# Designing a nanobody against a LAMTOR2 homolog

The target is the Ragulator complex protein LAMTOR2 homolog from Gamasina.

Target sequence: MAMLRSQALVKVLTQANTGGIQSTLLLNSDGVLLAYAGYGEHEAKTTAALVSSVWNLHEQEGKGGLHDDKVRQVIIELEEGCVLIMPVARLLLCLCARSNMDTGLIRAKAHALAMHLEGPLLKIGTS

Starting nanobody, numbered sequentially like the target: QVQLQESGGGLVQPGGSLRLSCAASGTDFEILVLGWYRQAPGKERELVASITKQGKTKYAESVEGRFTISRDNVKNTLYLQMNSLKPEDTAMYYCRDMLTDSWGQGTQVTVSS

Nothing here is measured; every structure and outcome is a computed prediction.

## CDR1 and target Q15

With F29Y+E30D, the nanobody's predicted engagement of the target strengthens. In CDR1, Y29 rests against target Q15 as F29 did, and D30 keeps the backbone hydrogen bond to that residue, so these contacts do not explain the gain. Both mutations carry forward into the best design so far.

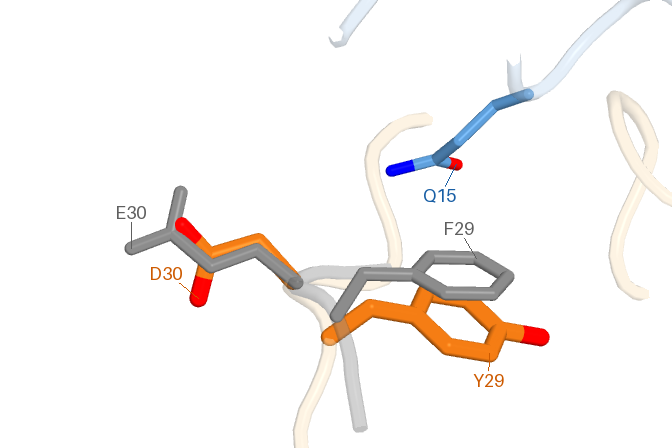
F29Y+E30D beside target Q15, with old side chains gray, new ones orange and target residues blue. Each close-up shows one of several predicted models, with close polar atoms joined by dashes; a bond that most other predictions lack is treated as absent in the text.

For D30V+M98R, modelled binding deteriorates sharply versus the best design so far. Binder D30 bonded to target Q15, and M98 in CDR3 lay against target A112; now the nanobody cannot be placed reliably. Arginine may suit that small nonpolar spot poorly, though either mutation could be responsible.

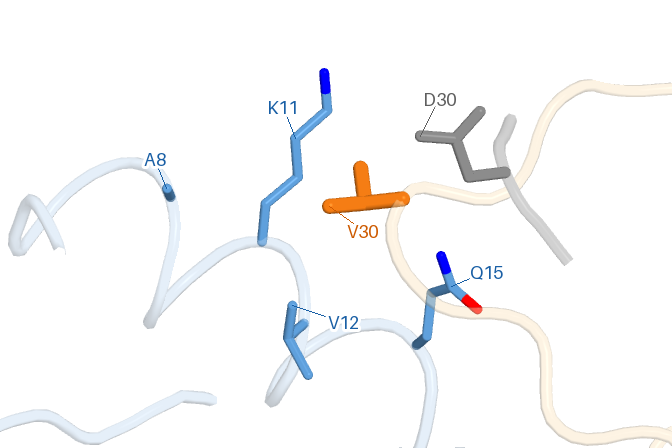
D30V overlaid on the earlier pose, near target A8, K11, V12 and Q15.

## The loops along target K109 to P120

L32M+Q54F+K58I+R96E is expected to weaken binding greatly. Binder L32 sat against target V12, Q15 and H116, while binder Q54 hydrogen-bonded to H116. Binder K58 only grazed target M115, and R96 had no consistent partner. No dependable pose emerges. Phenylalanine cannot replace glutamine's hydrogen bond, but that is only one possible cause.

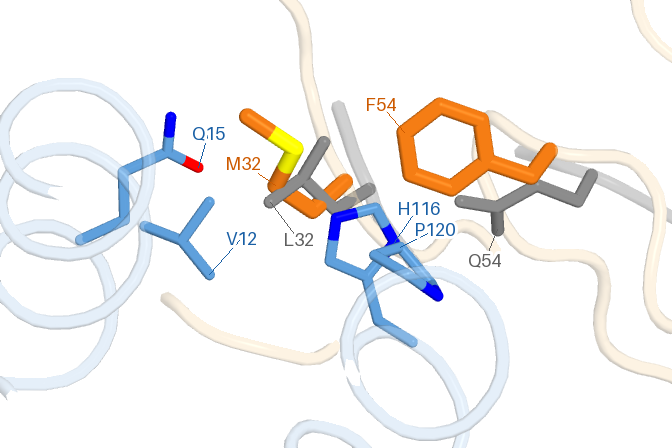
L32M+Q54F with target V12, Q15, H116 and P120.

The prediction for K56Q+D101K is that binding is far down. Binder K56 lay on target M115 and formed a salt bridge with E118; binder D101 paired with target K109 and hydrogen-bonded to T18. The new pose is uncertain, plausibly because one charge is removed and the other reversed.

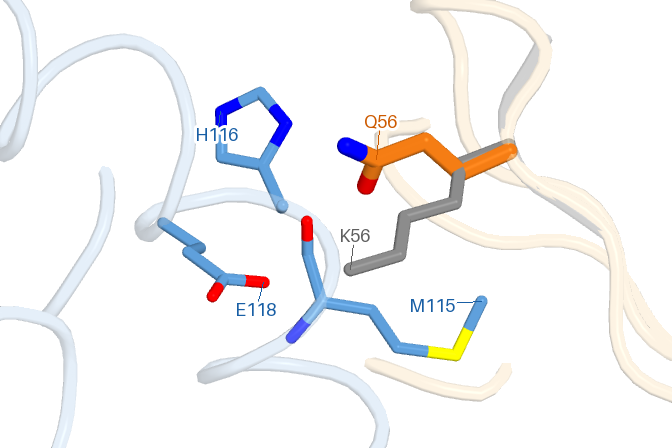
K56Q superimposed on the earlier pose, with target M115, H116 and E118.

Computed engagement by the V33P+T100I design falls steeply. Binder V33 touched target A112, and the backbone of binder T100 bonded to target T18. Proline restricts the backbone and may distort CDR1, but without a trustworthy pose the cause stays open.

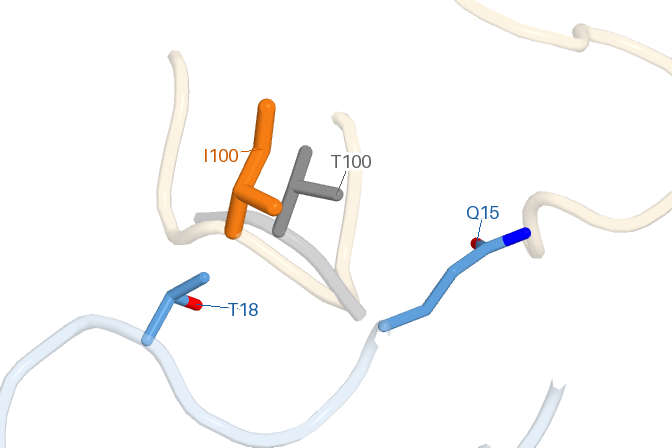
T100I placed on the earlier pose, beside target Q15 and T18.

With T52S+Q54H+K58Y+D101L, predicted binding declines versus the best design so far. Binder S52 only brushes target M115 and H116, where threonine packed. Binder H54 trades a hydrogen bond to target H116 for packing on H116 and P120, and binder Y58 settles against target H111 and M115. Binder L101 still touches target K109, but the salt bridge and the bond to T18 are gone. The added packing apparently fails to repay the lost polar contacts.

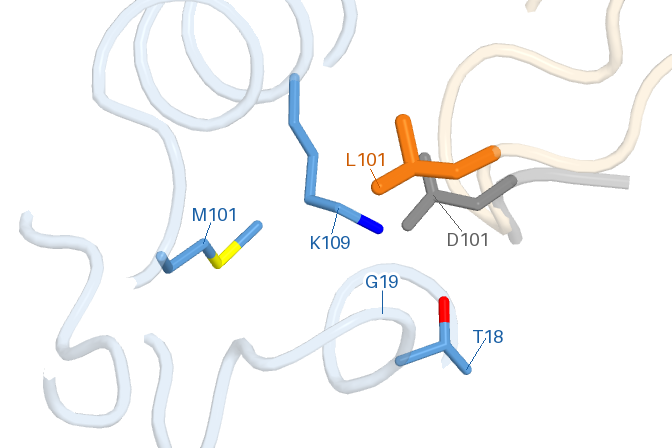
D101L with target T18, G19, M101 and K109.

T52S+Q54M+T100A+D101S is expected to weaken binding severely. In CDR2, T52 and Q54 met target H116; in CDR3, T100 and D101 bonded to target T18, with D101 also reaching target K109. No reliable placement remains, perhaps because both loops are disturbed together.

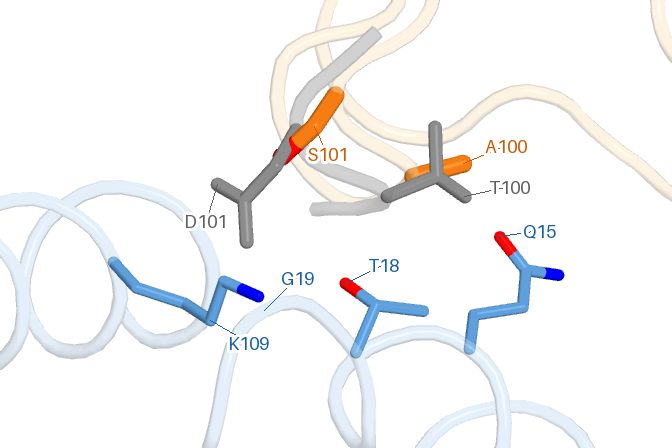
T100A+D101S near target Q15, T18, G19 and K109.

For Y29F+V33L+L34M+K53L, the call is that modelled binding is about flat, although the pose shifts. Binder L33 reaches beyond target A112 to M115 and H116. Binder L53, where lysine had no stable contact, lies against target H116 and P120 and bonds to H116 through its backbone. Binder F29 loses target Q15, and position 34 still has no steady partner.

Elsewhere, binder D28 gains a salt bridge to target K11, and binder I31 meets target K11 and V12. However, binder D30 and L32 release target Q15, and L32 also leaves target V12. Gains and losses seem to cancel, and the mutations are not kept.

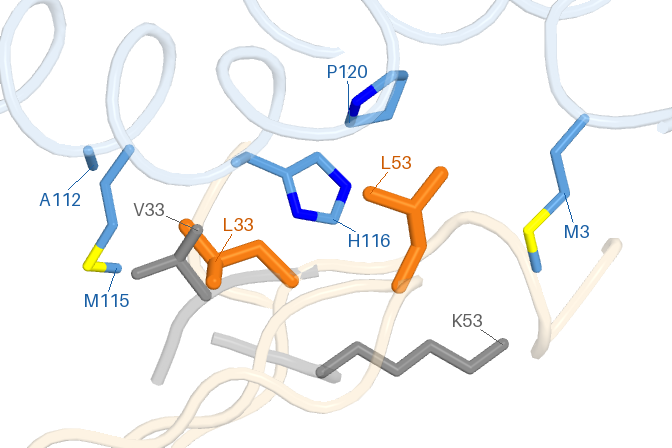
V33L+K53L with target A112, M115, H116 and P120.

## CDR3 near target T18 and L113

Predicted engagement wanes with Y29F+D30N+L99I+T100I. Binder Y29 and D30 contacted target Q15. Binder L99 nestled among target Q15, A112 and L113, with backbone bonds to T18 and K109, and binder T100 also bonded to T18. The new pose is unresolved. Isoleucine branches closer to the backbone than leucine and may fit position 99 less well.

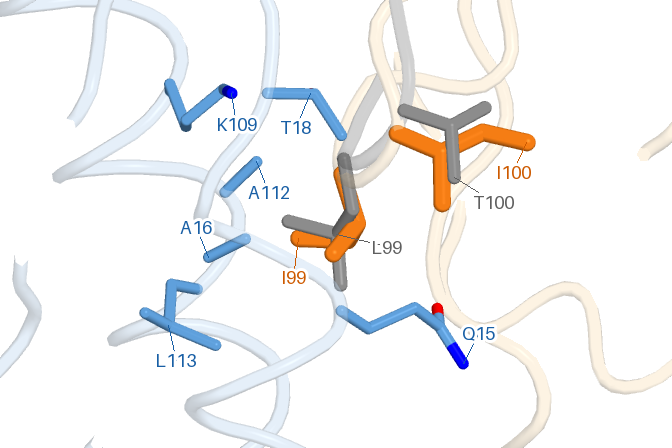
L99I+T100I among target Q15, T18, K109, A112 and L113.

With L99K+D101L, computed binding drops far below the best design so far. No convincing pose is found. A likely reason is that binder K99 would bring a charge to nonpolar target A112 and L113, while binder L101 cannot keep aspartate's salt bridge to target K109.

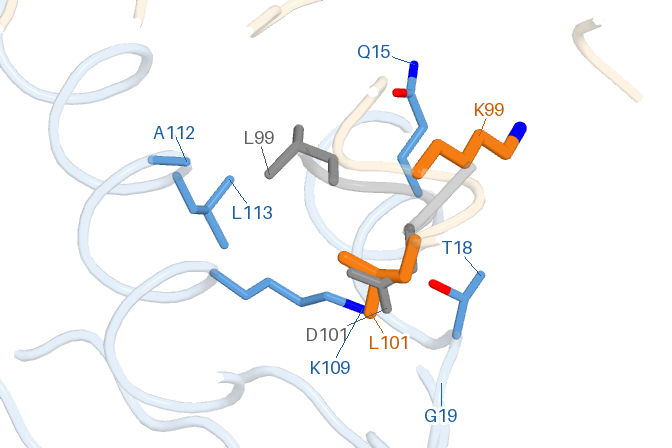
L99K+D101L overlaid on the earlier pose, with target T18, K109, A112 and L113.

## Around target M115 and H116

T52S+K58F is expected to leave binding about as it is. Binder S52 loosens threonine's contact with target M115 and H116, and binder F58 only skims target H111 and M115. Binder S50 and Q54 gain packing on target M115 and P120 respectively, which may compensate. The best design so far still carries only F29Y+E30D.

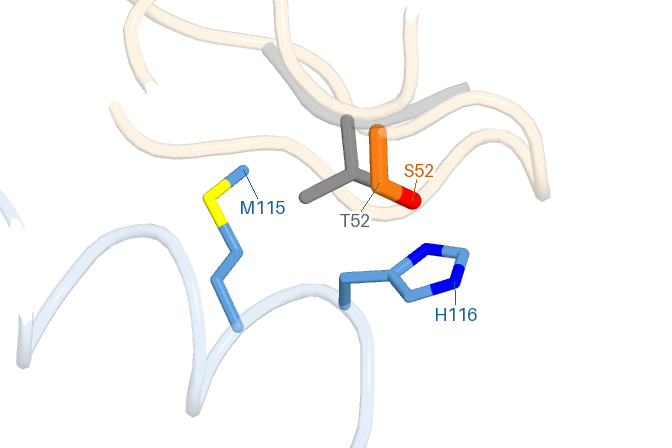
T52S beside target M115 and H116.

The prediction for Y29F+V33Y+K53L+T100S is that binding is far up. Binder Y33 keeps valine's contact with target A112 and adds H116. Binder L53 gains packing on target H116 and P120 plus a backbone bond to H116, while binder S100 preserves the backbone bond to target T18. The pose shifts: binder D28 forms a salt bridge with target K11, and binder I31 meets target A8 and K11. Binder F29, D30 and L32 let go of target Q15, and L32 also leaves target V12.

Y29F+K53L also appeared in the roughly neutral design with V33L+L34M. Tyrosine's broad ring against target H116 may make the difference, but positions 34 and 100 differ too. All four mutations carry forward into the new best design so far.

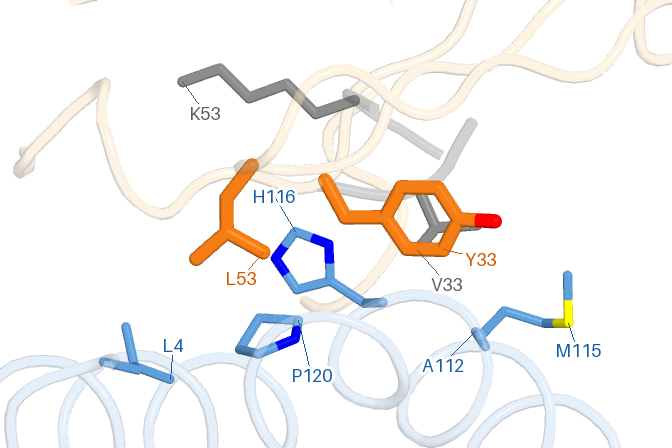
V33Y+K53L with target L4, A112, M115, H116 and P120.

## The loops across the helical face

For T27I+T52S+L99A+S100D, modelled binding deteriorates sharply versus the best design so far. Binder T27 only grazed target Q15, while binder T52 and S100 contacted target H116 and T18 respectively. The nanobody has no clear placement now. Alanine is probably too small to replace binder L99 against target Q15, A112 and L113, though its effect is not isolated.

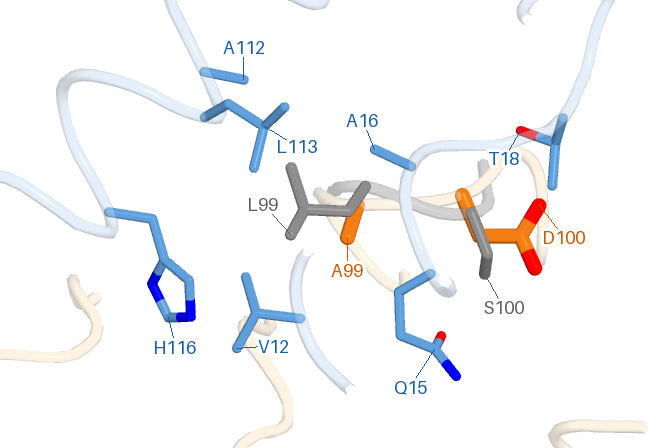
L99A+S100D set on the earlier pose, near target Q15, T18, A112 and L113.

D28L+Y33H+L53R+D97N is expected to weaken binding greatly. Binder D28 paired with target K11, binder Y33 and L53 both pressed on target H116, and binder D97 lightly touched target Q15. No secure pose results. Losing the salt bridge and making the partners of H116 more polar could both contribute.

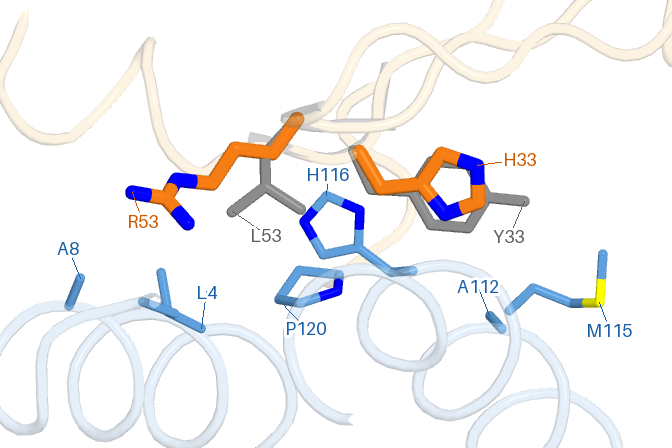
Y33H+L53R superimposed on the earlier pose, with target A112, M115, H116 and P120.

For Y33I+S100T, the call is that predicted binding is far down. Binder Y33 covered target A112 and H116, and binder S100 bonded to target T18; the new contacts cannot be assigned reliably. Threonine made that same backbone bond earlier, so suspicion falls mainly on losing the tyrosine.

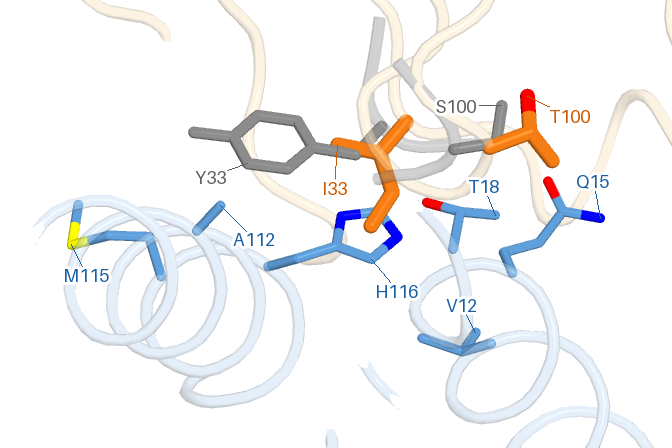
Y33I+S100T overlaid on the earlier pose, near target Q15, T18, A112 and H116.

Computed engagement by the L53F+L99F design falls steeply. Both rings keep the leucines' contacts. Binder F53 adds target M3, and binder F99 adds target A16 and a backbone bond to T18. Yet binder I31 loses target A8, and binder S100 loses its bond to T18. The bulkier rings may displace their neighbours, although the contacts alone hardly explain so large a drop.

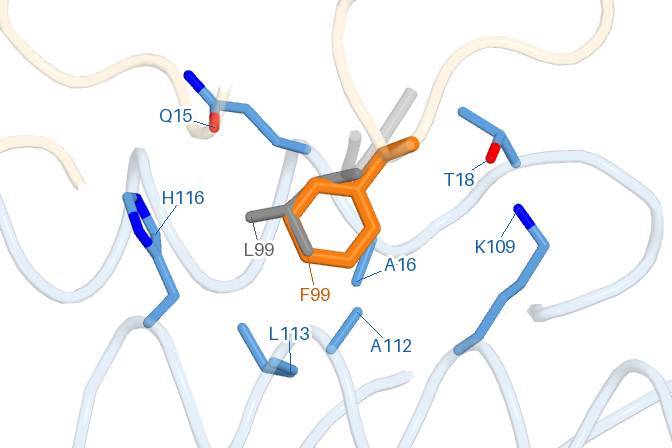
L99F among target Q15, A16, T18, K109, A112 and L113.

## The whole interface

The best design overall carries E30D+V33Y+K53L+T100S, with position 29 back to phenylalanine. It is predicted to bind far better than the start, and its interface is modelled with confidence.

Final sequence: QVQLQESGGGLVQPGGSLRLSCAASGTDFDILYLGWYRQAPGKERELVASITLQGKTKYAESVEGRFTISRDNVKNTLYLQMNSLKPEDTAMYYCRDMLSDSWGQGTQVTVSS

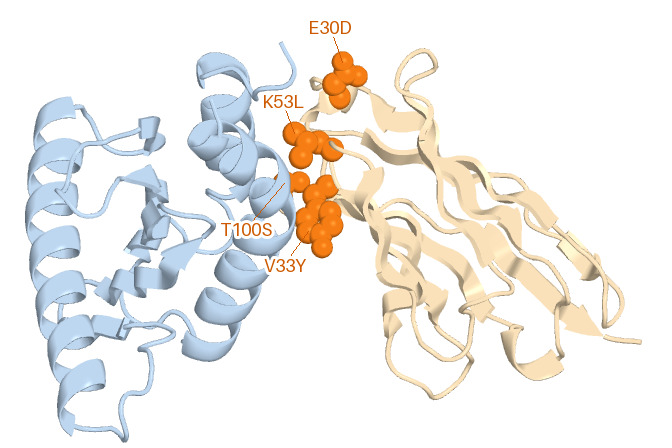
The final complex, with the target pale blue, the nanobody pale orange and side chains that differ from the start as orange spheres.

The predictions favor a binder that surrounds target H116, using tyrosine at 33, leucine at 53 and threonine at 52, with backbone bonds from I31 and L53. Binder I31 also covers target A8, K11 and V12, while binder L53 and Q54 cover target P120. In CDR3, they favor leucine at 99 against target Q15, A112 and L113, and a small polar residue at 100 whose backbone reaches target T18. Complementary charges complete the site: binder D28 with target K11, and binder K56 with target E118.

The predictions disfavor charged or much smaller side chains at binder position 99, phenylalanine at both 53 and 99, and replacing Y33. Every design that replaces binder D101 also fares worse, although its salt bridge is not among the final design's main contacts. All these mutations come in combinations, so each single-position preference remains an inference.